Interviewer: The target is molybdopterin synthase catalytic subunit 1 from Nocardioides: MTHPAVRLVGLRETPLDVEEVLGSLDDDASGGLVLFVGRVRDHDGGKGVTGLDYSAHPTALDRLTAVCERVAEEHDVHGLAAVHRVGTLDIGDAAVVVATVSSHRGAAFEASRALIDTLKAEVPIWKHQRFGDGTEEWVGSP

The starting nanobody is: EVQLVESGGGLVQAGGSLRLSCVASGITIEDDLLAWYRQPPGNERDWVATIFGDKTYYADSVKGRFTVSRDNAKNTLYLQMNSLEPEDTATYYCWDFLRKIWGQGTLVTVSS

Modelled complex:
């Protein structure tokens, strides 16, 4: 069952649209909004990154939805949204966008932190990086 | 050219076992993210099992009966299927998440 505060949950194969995420929360008449955008870095482990892909497990959307619902149940939020990019990304692209709205900015910040931290720990979306020296690696968990 | 080729399918009675193979060529699959899917007759492909490095994941319907593994020396992904049920009847495919390629499939038929 979808918690009423969960307004948008998605995986996207195209560049993430921050306005889409903010728009999903437009009808929340009050409260502070916190937005977090995780972006692709141009270096990792001292090496230049030349290519980056995110691969989502078939269960990833269900797990992301479950994380969002749990955060909404555990935190005083009026709305929240989470979208994650999959496929091939360019340097500087947004990999993830999360947003939370609450009556109080402190609650919005706490929910946003919980959402991004729990998402990274529990949702099976994996990063594959290619480097300038031709080496490659998988990064991340779960 | 990158290819995945499945084999080992066939007709088996309920309660029986089969081991499927997926041989990769044109790439090295060591420590890669790979999966088995299956397509029952007249249905969409369903996820079966995933392997990532030494970690394995299973759909609830096959957990405890199926085992996914990899032999890096042979560049081959395996699916050991035990305690087969008629509902396991499907064409089985291996999938490379990074390169978005499927094998051609191998048919498994489980008779009651």
């Amino acid at each position: 069952m979808t918690h009423p505060a969960v307004r948008l949950v998605g995986l996207r194969e195209t560049p993430l649209d921050v306005e889409e995420v903010l728009g999903s929360l437009d009808d929340d008449a009050s409260g502070g909004l916190v937005l977090f955008v995780g972006r692709v870095r141009d270096h990792d482990g001292g090496k230049g990154v030349t290519g980056l892909d995110y691969s989502a497990h078939p269960t990833a959307l269900d797990r992301l939805t479950a994380v969002c619902e749990r955060v909404a149940e555990e935190h005083d939020v009026h709305g929240l949204a989470a979208v994650h990019r999959v496929g091939t990304l360019d340097i500087g692209d947004a990999a993830v966008v999360v947003a939370t709205v609450s009556s109080h900015r402190g609650a919005a910040f706490e929910a946003s932190r919980a959402l991004i931290d729990t998402l990274k720990a529990e949702v099976p979306i994996w990063k594959h990086q290619r480097f300038g020296d031709g080496t490659e690696e998988w990064v991340g968990s779960p | 050219e990158v290819q995945l080729v499945e084999s080992g399918g066939g007709l088996v009675q309920a309660g029986g076992s089969l081991r499927l193979s997926c041989v990769a060529s044109g790439i090295t699959i060591e420590d890669d993210l790979l999966a088995w899917y299956r397509q029952p007759p007249g249905n969409e492909r369903d996820w079966v099992a995933t392997i990532f490095g030494d970690k394995t994941y299973y759909a609830d319907s096959v957990k405890g009966r199926f085992t996914v593994s990899r032999d890096n020396a042979k560049n081959t992904l395996y699916l050991q299927m035990n305690s087969l049920e008629p509902e396991d009847t499907a064409t089985y495919y291996c999938w490379d998440f990074l390169r978005k390629i499927w094998g051609q499939g191998t048919l498994v038929t489980v008779s009651s």

Designer: All structures and binding outcomes here are computed predictions, not measurements.

Interviewer: Numbering sequentially along each chain, what does L33I do in the binder's CDR1?

Designer: Leu33 rests against the target's Trp126 and Trp138, both on strands. Predicted affinity is about unchanged, so the parent sequence stays. Isoleucine, similarly hydrophobic, keeps both contacts, though binder Asp32 loses its hydrogen bond to Trp138.

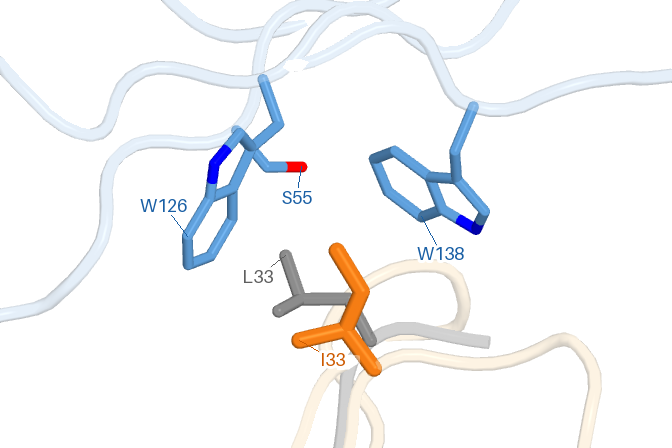
L33I, with the old side chain gray, the new one orange, and target Ser55, Trp126 and Trp138 blue. The close-ups each come from a single predicted structure, whose polar contacts are dashed; the discussion ignores those that don't recur across predictions.

Interviewer: What about L33P+L98I?

Designer: Leu33 touches those tryptophans, and CDR3's Leu98 touches target Asp53, His128 and Trp138. The pair is predicted to improve binding and becomes the parent sequence. Pro33 keeps Trp126, Ile98 spans Trp126, His128 and Trp138, and binder Phe97 gains a backbone hydrogen bond to target Ser55. Proline may stiffen its loop while isoleucine fits the aromatic patch, but their contributions cannot be separated.

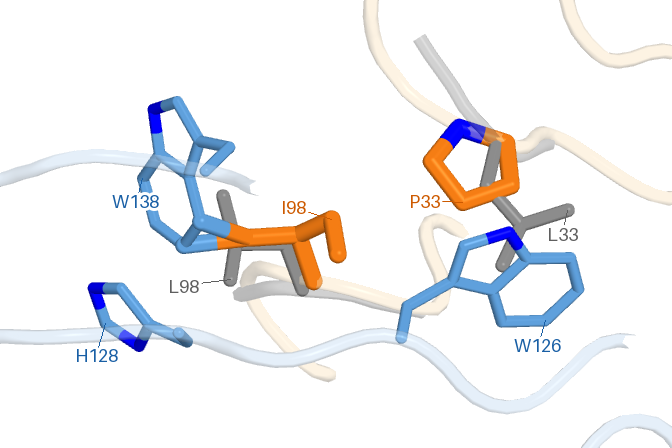
L33P+L98I by target Trp126, His128 and Trp138, with the old binder laid onto the new pose.

Interviewer: And F52Y+I98R?

Designer: CDR2's Phe52 leans on target Trp126, part of the patch Ile98 covers. Predicted affinity falls sharply, and no reliable pose emerges. Burying arginine's charge could be costly, though the tyrosine may also contribute.

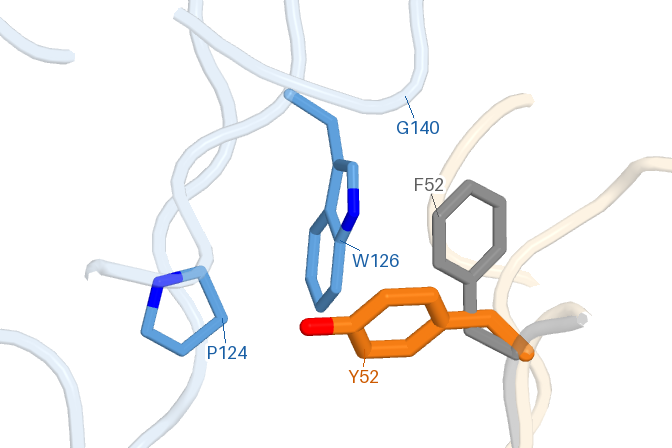
F52Y on the parent's pose, near target Pro124, Trp126 and Gly140.

Interviewer: How does F52V+Y57G fare?

Designer: In CDR2, Phe52 meets target Trp126, and Tyr57 meets Arg63 on a target helix. The modelled interaction gets much weaker, leaving the binder's placement uncertain. Removing both rings probably sacrifices too much packing surface.

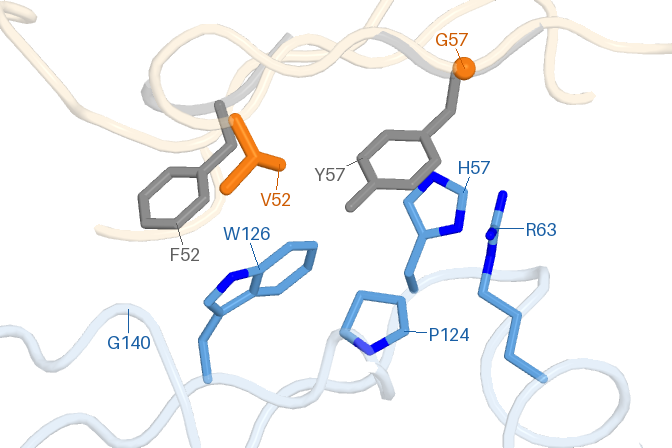
F52V+Y57G on the parent's pose, near target Arg63 and Trp126.

Interviewer: What happens with F52L+F97Y+R99T?

Designer: Phe52 touches target Trp126. In CDR3, Phe97 lies against target His57, Pro58 and Trp126, while Arg99 has no steady partner. This mutant is predicted to be very harmful. Without a dependable pose, no single substitution can be blamed.

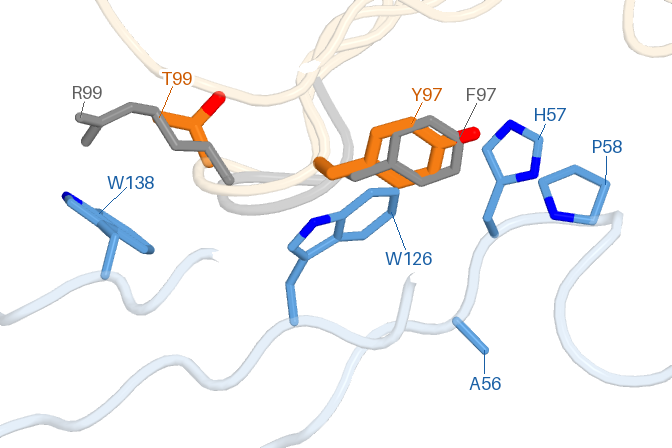
F97Y+R99T on the parent's pose, near target His57, Pro58, Trp126 and Trp138.

Interviewer: And P33W alone?

Designer: Pro33 sits against target Trp126. Tryptophan is predicted to impair binding severely, with no trustworthy arrangement of the complex. Its bulk may not fit where proline does.

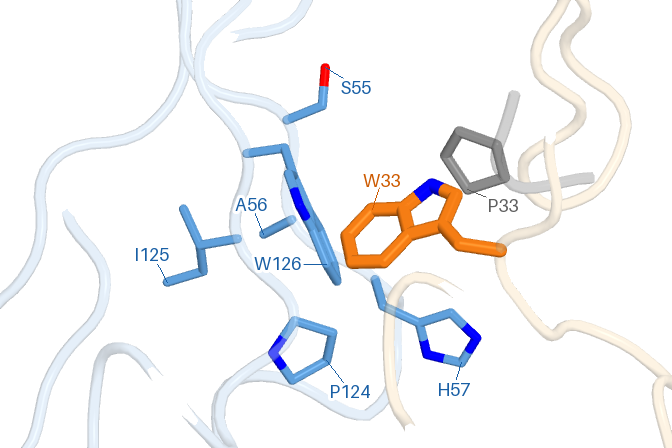
P33W near target His57, Pro124 and Trp126.

Interviewer: What does R99Y do?

Designer: Arg99 makes no lasting target contact in this parent. Predicted affinity falls. Tyr99 finds no partner either, while binder Tyr57 loses target Arg63 and binder Phe52 gains target Pro142. These contacts do not clearly explain the decline.

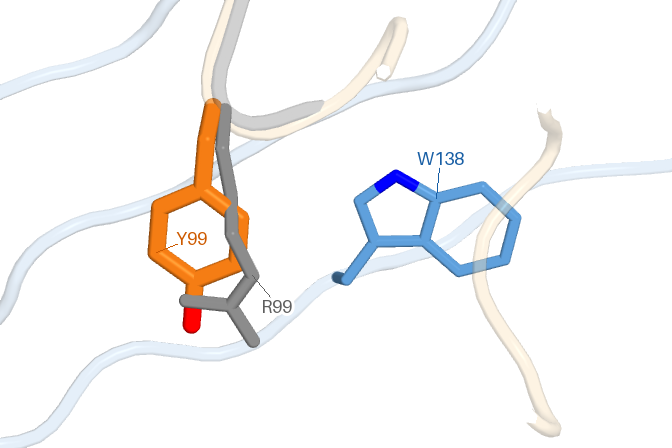
R99Y near target Trp138.

Interviewer: How about P33D?

Designer: This replaces the proline touching target Trp126. The modelled interaction weakens greatly, and no pose is convincing. A carboxylate probably suits that aromatic surface poorly, and proline's backbone restraint is gone too.

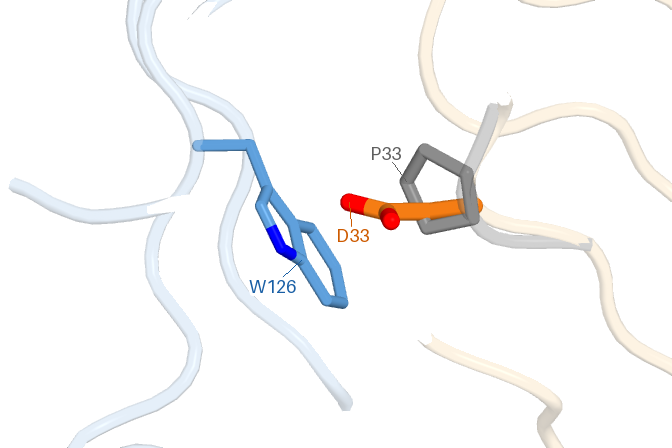
P33D on the parent's pose, beside target Trp126.

Interviewer: And T50V, in CDR2?

Designer: Thr50 both touches and hydrogen-bonds to His57 in a target loop. Predicted affinity drops steeply, with no reliable pose. Valine has nearly threonine's shape but lacks its hydroxyl, which suggests that the hydrogen bond matters.

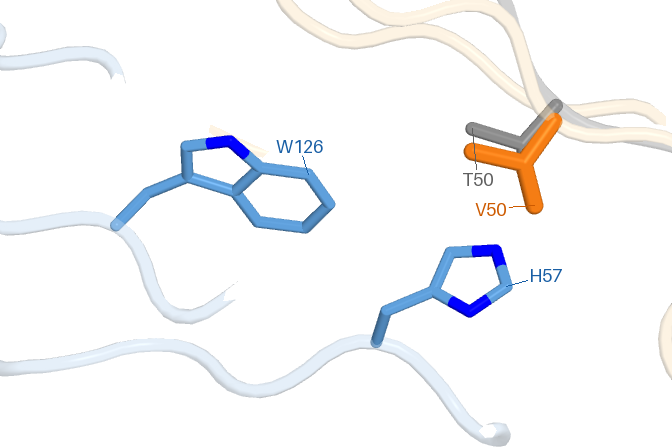
T50V on the parent's pose, near target His57 and Trp126.

Interviewer: What comes of P33R+I98F?

Designer: Both original residues touch target Trp126, and Ile98 also reaches His128 and Trp138. The pair is predicted to be very harmful, and its placement is unresolved. Two larger side chains may crowd the same patch.

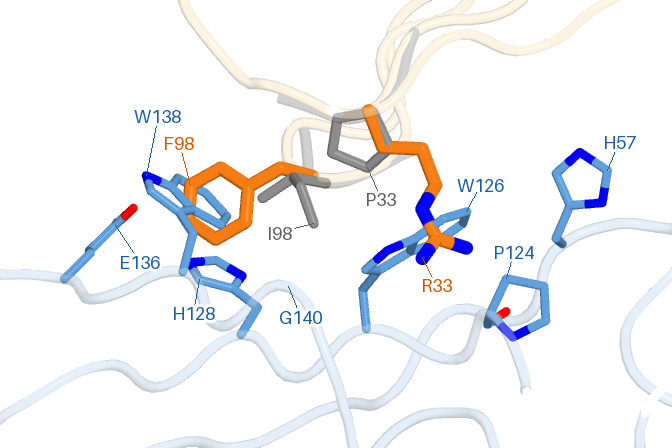
P33R+I98F on the parent's pose, near target Trp126, His128 and Trp138.

Interviewer: And D32N+F52V+I98N?

Designer: CDR1's Asp32 grazes target Trp138, Phe52 meets Trp126, and Ile98 contacts both. Predicted binding is far weaker, without a credible pose. Shrinking position 52 while making 98 polar plausibly removes hydrophobic contact.

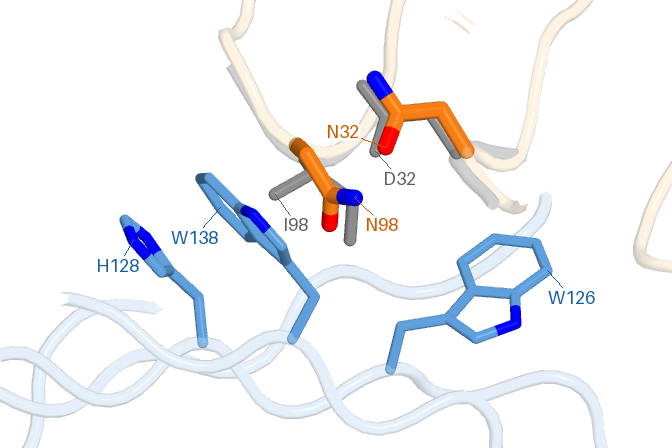
D32N+I98N on the parent's pose, near target Trp126, His128 and Trp138.

Interviewer: What about P33G+F52Y+I98V?

Designer: All three original residues touch target Trp126. The modelled interaction gets much weaker, and the new contacts are uncertain. Glycine may loosen the loop, and valine may fall short of the patch.

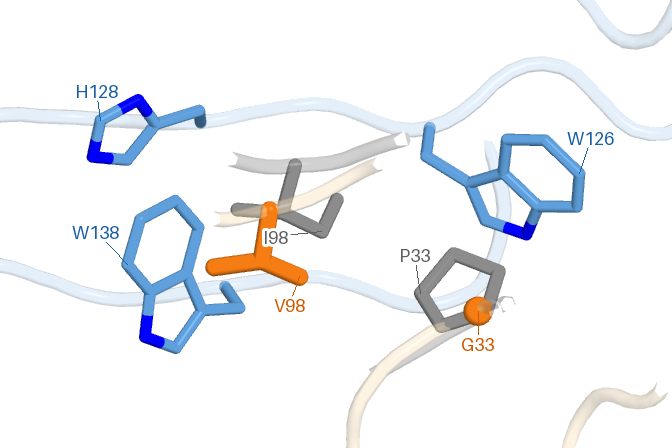
P33G+I98V on the parent's pose, near target Trp126, His128 and Trp138.

Interviewer: How does P33A+R99Y compare?

Designer: Pro33 contacts target Trp126, while Arg99 lacks a regular partner. Predicted affinity falls a long way, although Ala33 keeps Trp126 and Tyr99 reaches target Trp138. R99Y alone costs less, so proline seems to supply something beyond contact, perhaps loop shape.

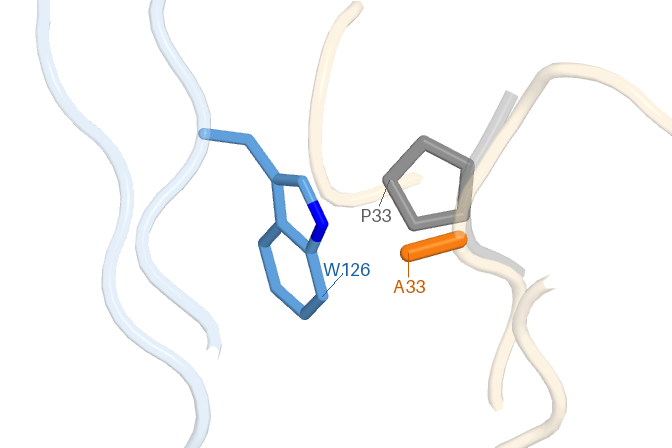
P33A beside target Trp126.

Interviewer: And D32R?

Designer: Asp32 only brushes target Trp138. The substitution is predicted to be helpful and joins the parent sequence. Arg32 also just brushes Trp138, but binder Phe52 gains target Ser141 and Pro142, and binder Ile98 adds a backbone hydrogen bond to target His128. The benefit may be indirect, through charge or loop positioning.

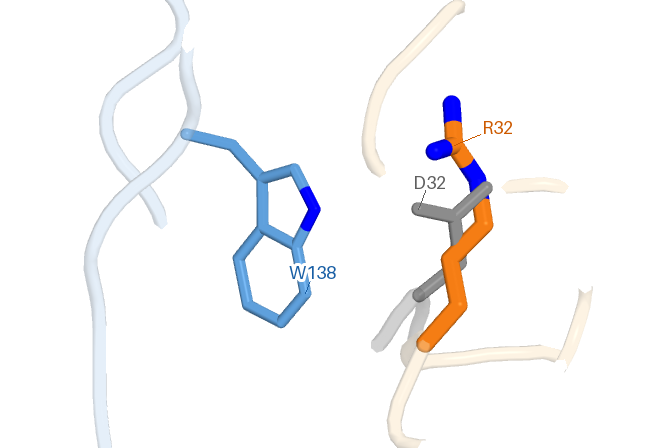
D32R beside target Trp138.

Interviewer: What happens with R32D+I98L+R99Y?

Designer: Arg32 grazes target Trp138, Ile98 covers the aromatic patch, and Arg99 now forms a salt bridge with target Glu136. This mutant is predicted to impair binding. Leu98 loses Trp126 and the backbone bond to His128, Tyr99 has no steady partner, and binder Lys100 lets go of target Tyr54 and Ser55. A looser CDR3 is a likely explanation.

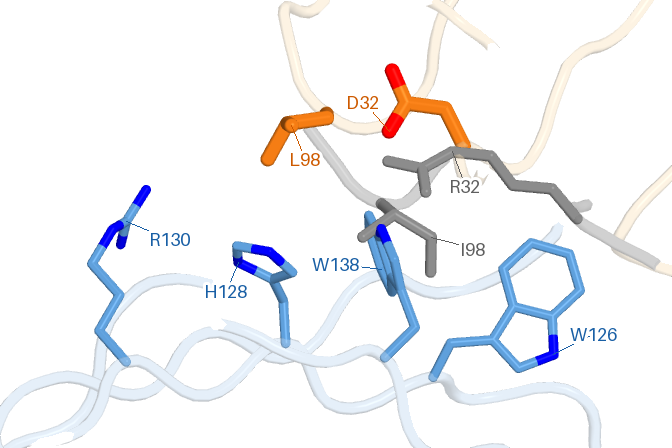
R32D+I98L near target Trp126, His128, Arg130 and Trp138.

Interviewer: And T50V+F52M?

Designer: Thr50 hydrogen-bonds to target His57, while Phe52 touches target Trp126, Trp138 and Gly140 through Pro142. Predicted affinity falls steeply, with no dependable pose. Losing the hydroxyl may be enough, as T50V alone suggests, so methionine's effect is unclear.

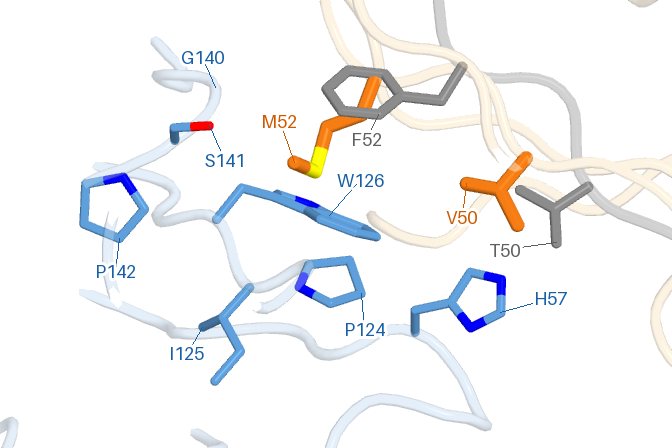
T50V+F52M near target His57, Trp126, Ser141 and Pro142.

Interviewer: What about F52Y+Y57F+R99Y?

Designer: Phe52 lies against the target's tryptophans and C-terminal tail, Tyr57 touches target Arg63, and Arg99 pairs with target Glu136. The modelled interaction gets stronger, making this the parent sequence. Tyr52 contacts target Pro124 and Trp126, and Phe57 keeps Arg63. Tyr99 lies against target His128 and Glu136 and hydrogen-bonds to the latter, although Ile98 loses its backbone bond. Tyr99's contacts may help, but earlier mutants carrying R99Y or F52Y fare worse than their parents, so any benefit seems to depend on the surrounding residues.

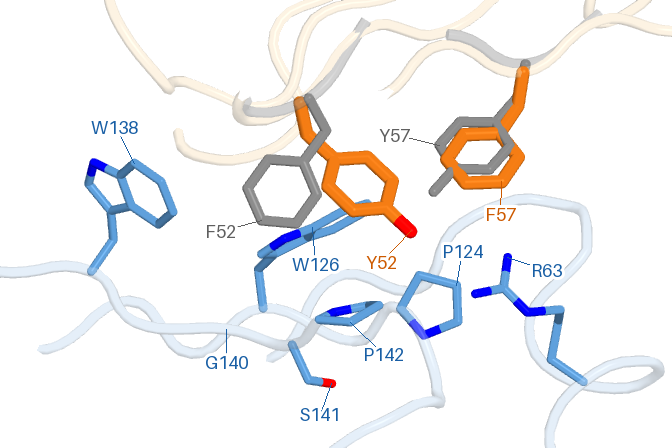
F52Y+Y57F near target Arg63, Pro124, Trp126 and Trp138.

Interviewer: Which design is best overall?

Designer: The one carrying D32R+L33P+F52Y+Y57F+L98I+R99Y, predicted to bind far better than the start, with a confidently modelled interface: EVQLVESGGGLVQAGGSLRLSCVASGITIEDRPLAWYRQPPGNERDWVATIYGDKTFYADSVKGRFTVSRDNAKNTLYLQMNSLEPEDTATYYCWDFIYKIWGQGTLVTVSS

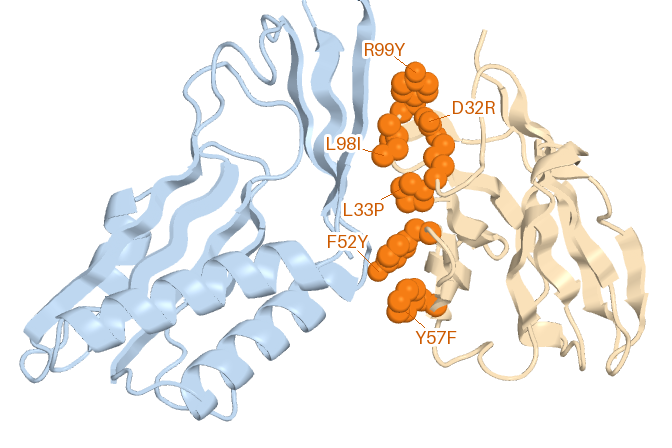
The final complex, with the target pale blue, the binder pale orange and side chains changed from the start as orange spheres.

Interviewer: What does this target want from a binder?

Designer: The predictions favor compact hydrophobic side chains against the target's Trp126, His128 and Trp138 patch, supplied by binder Pro33 and Ile98, with an aromatic ring at 52. At the target's His57 and Pro58 loop, they favor binder Thr50's hydroxyl, accompanied by the rings of Phe97 and framework Trp47, neither of which is varied alone.

Around that core, arginine is preferred to aspartate at binder position 32, and a ring at 57 meets target Arg63. Arginine or tyrosine at 99 can engage target Glu136, depending on context, while binder Lys100 forms a salt bridge with target Asp53.

The predictions argue against replacing Pro33 or removing Thr50's hydroxyl. They also disfavor nonaromatic residues at 52 and charged, polar or bulky ones at 98, though that evidence comes only from combined substitutions.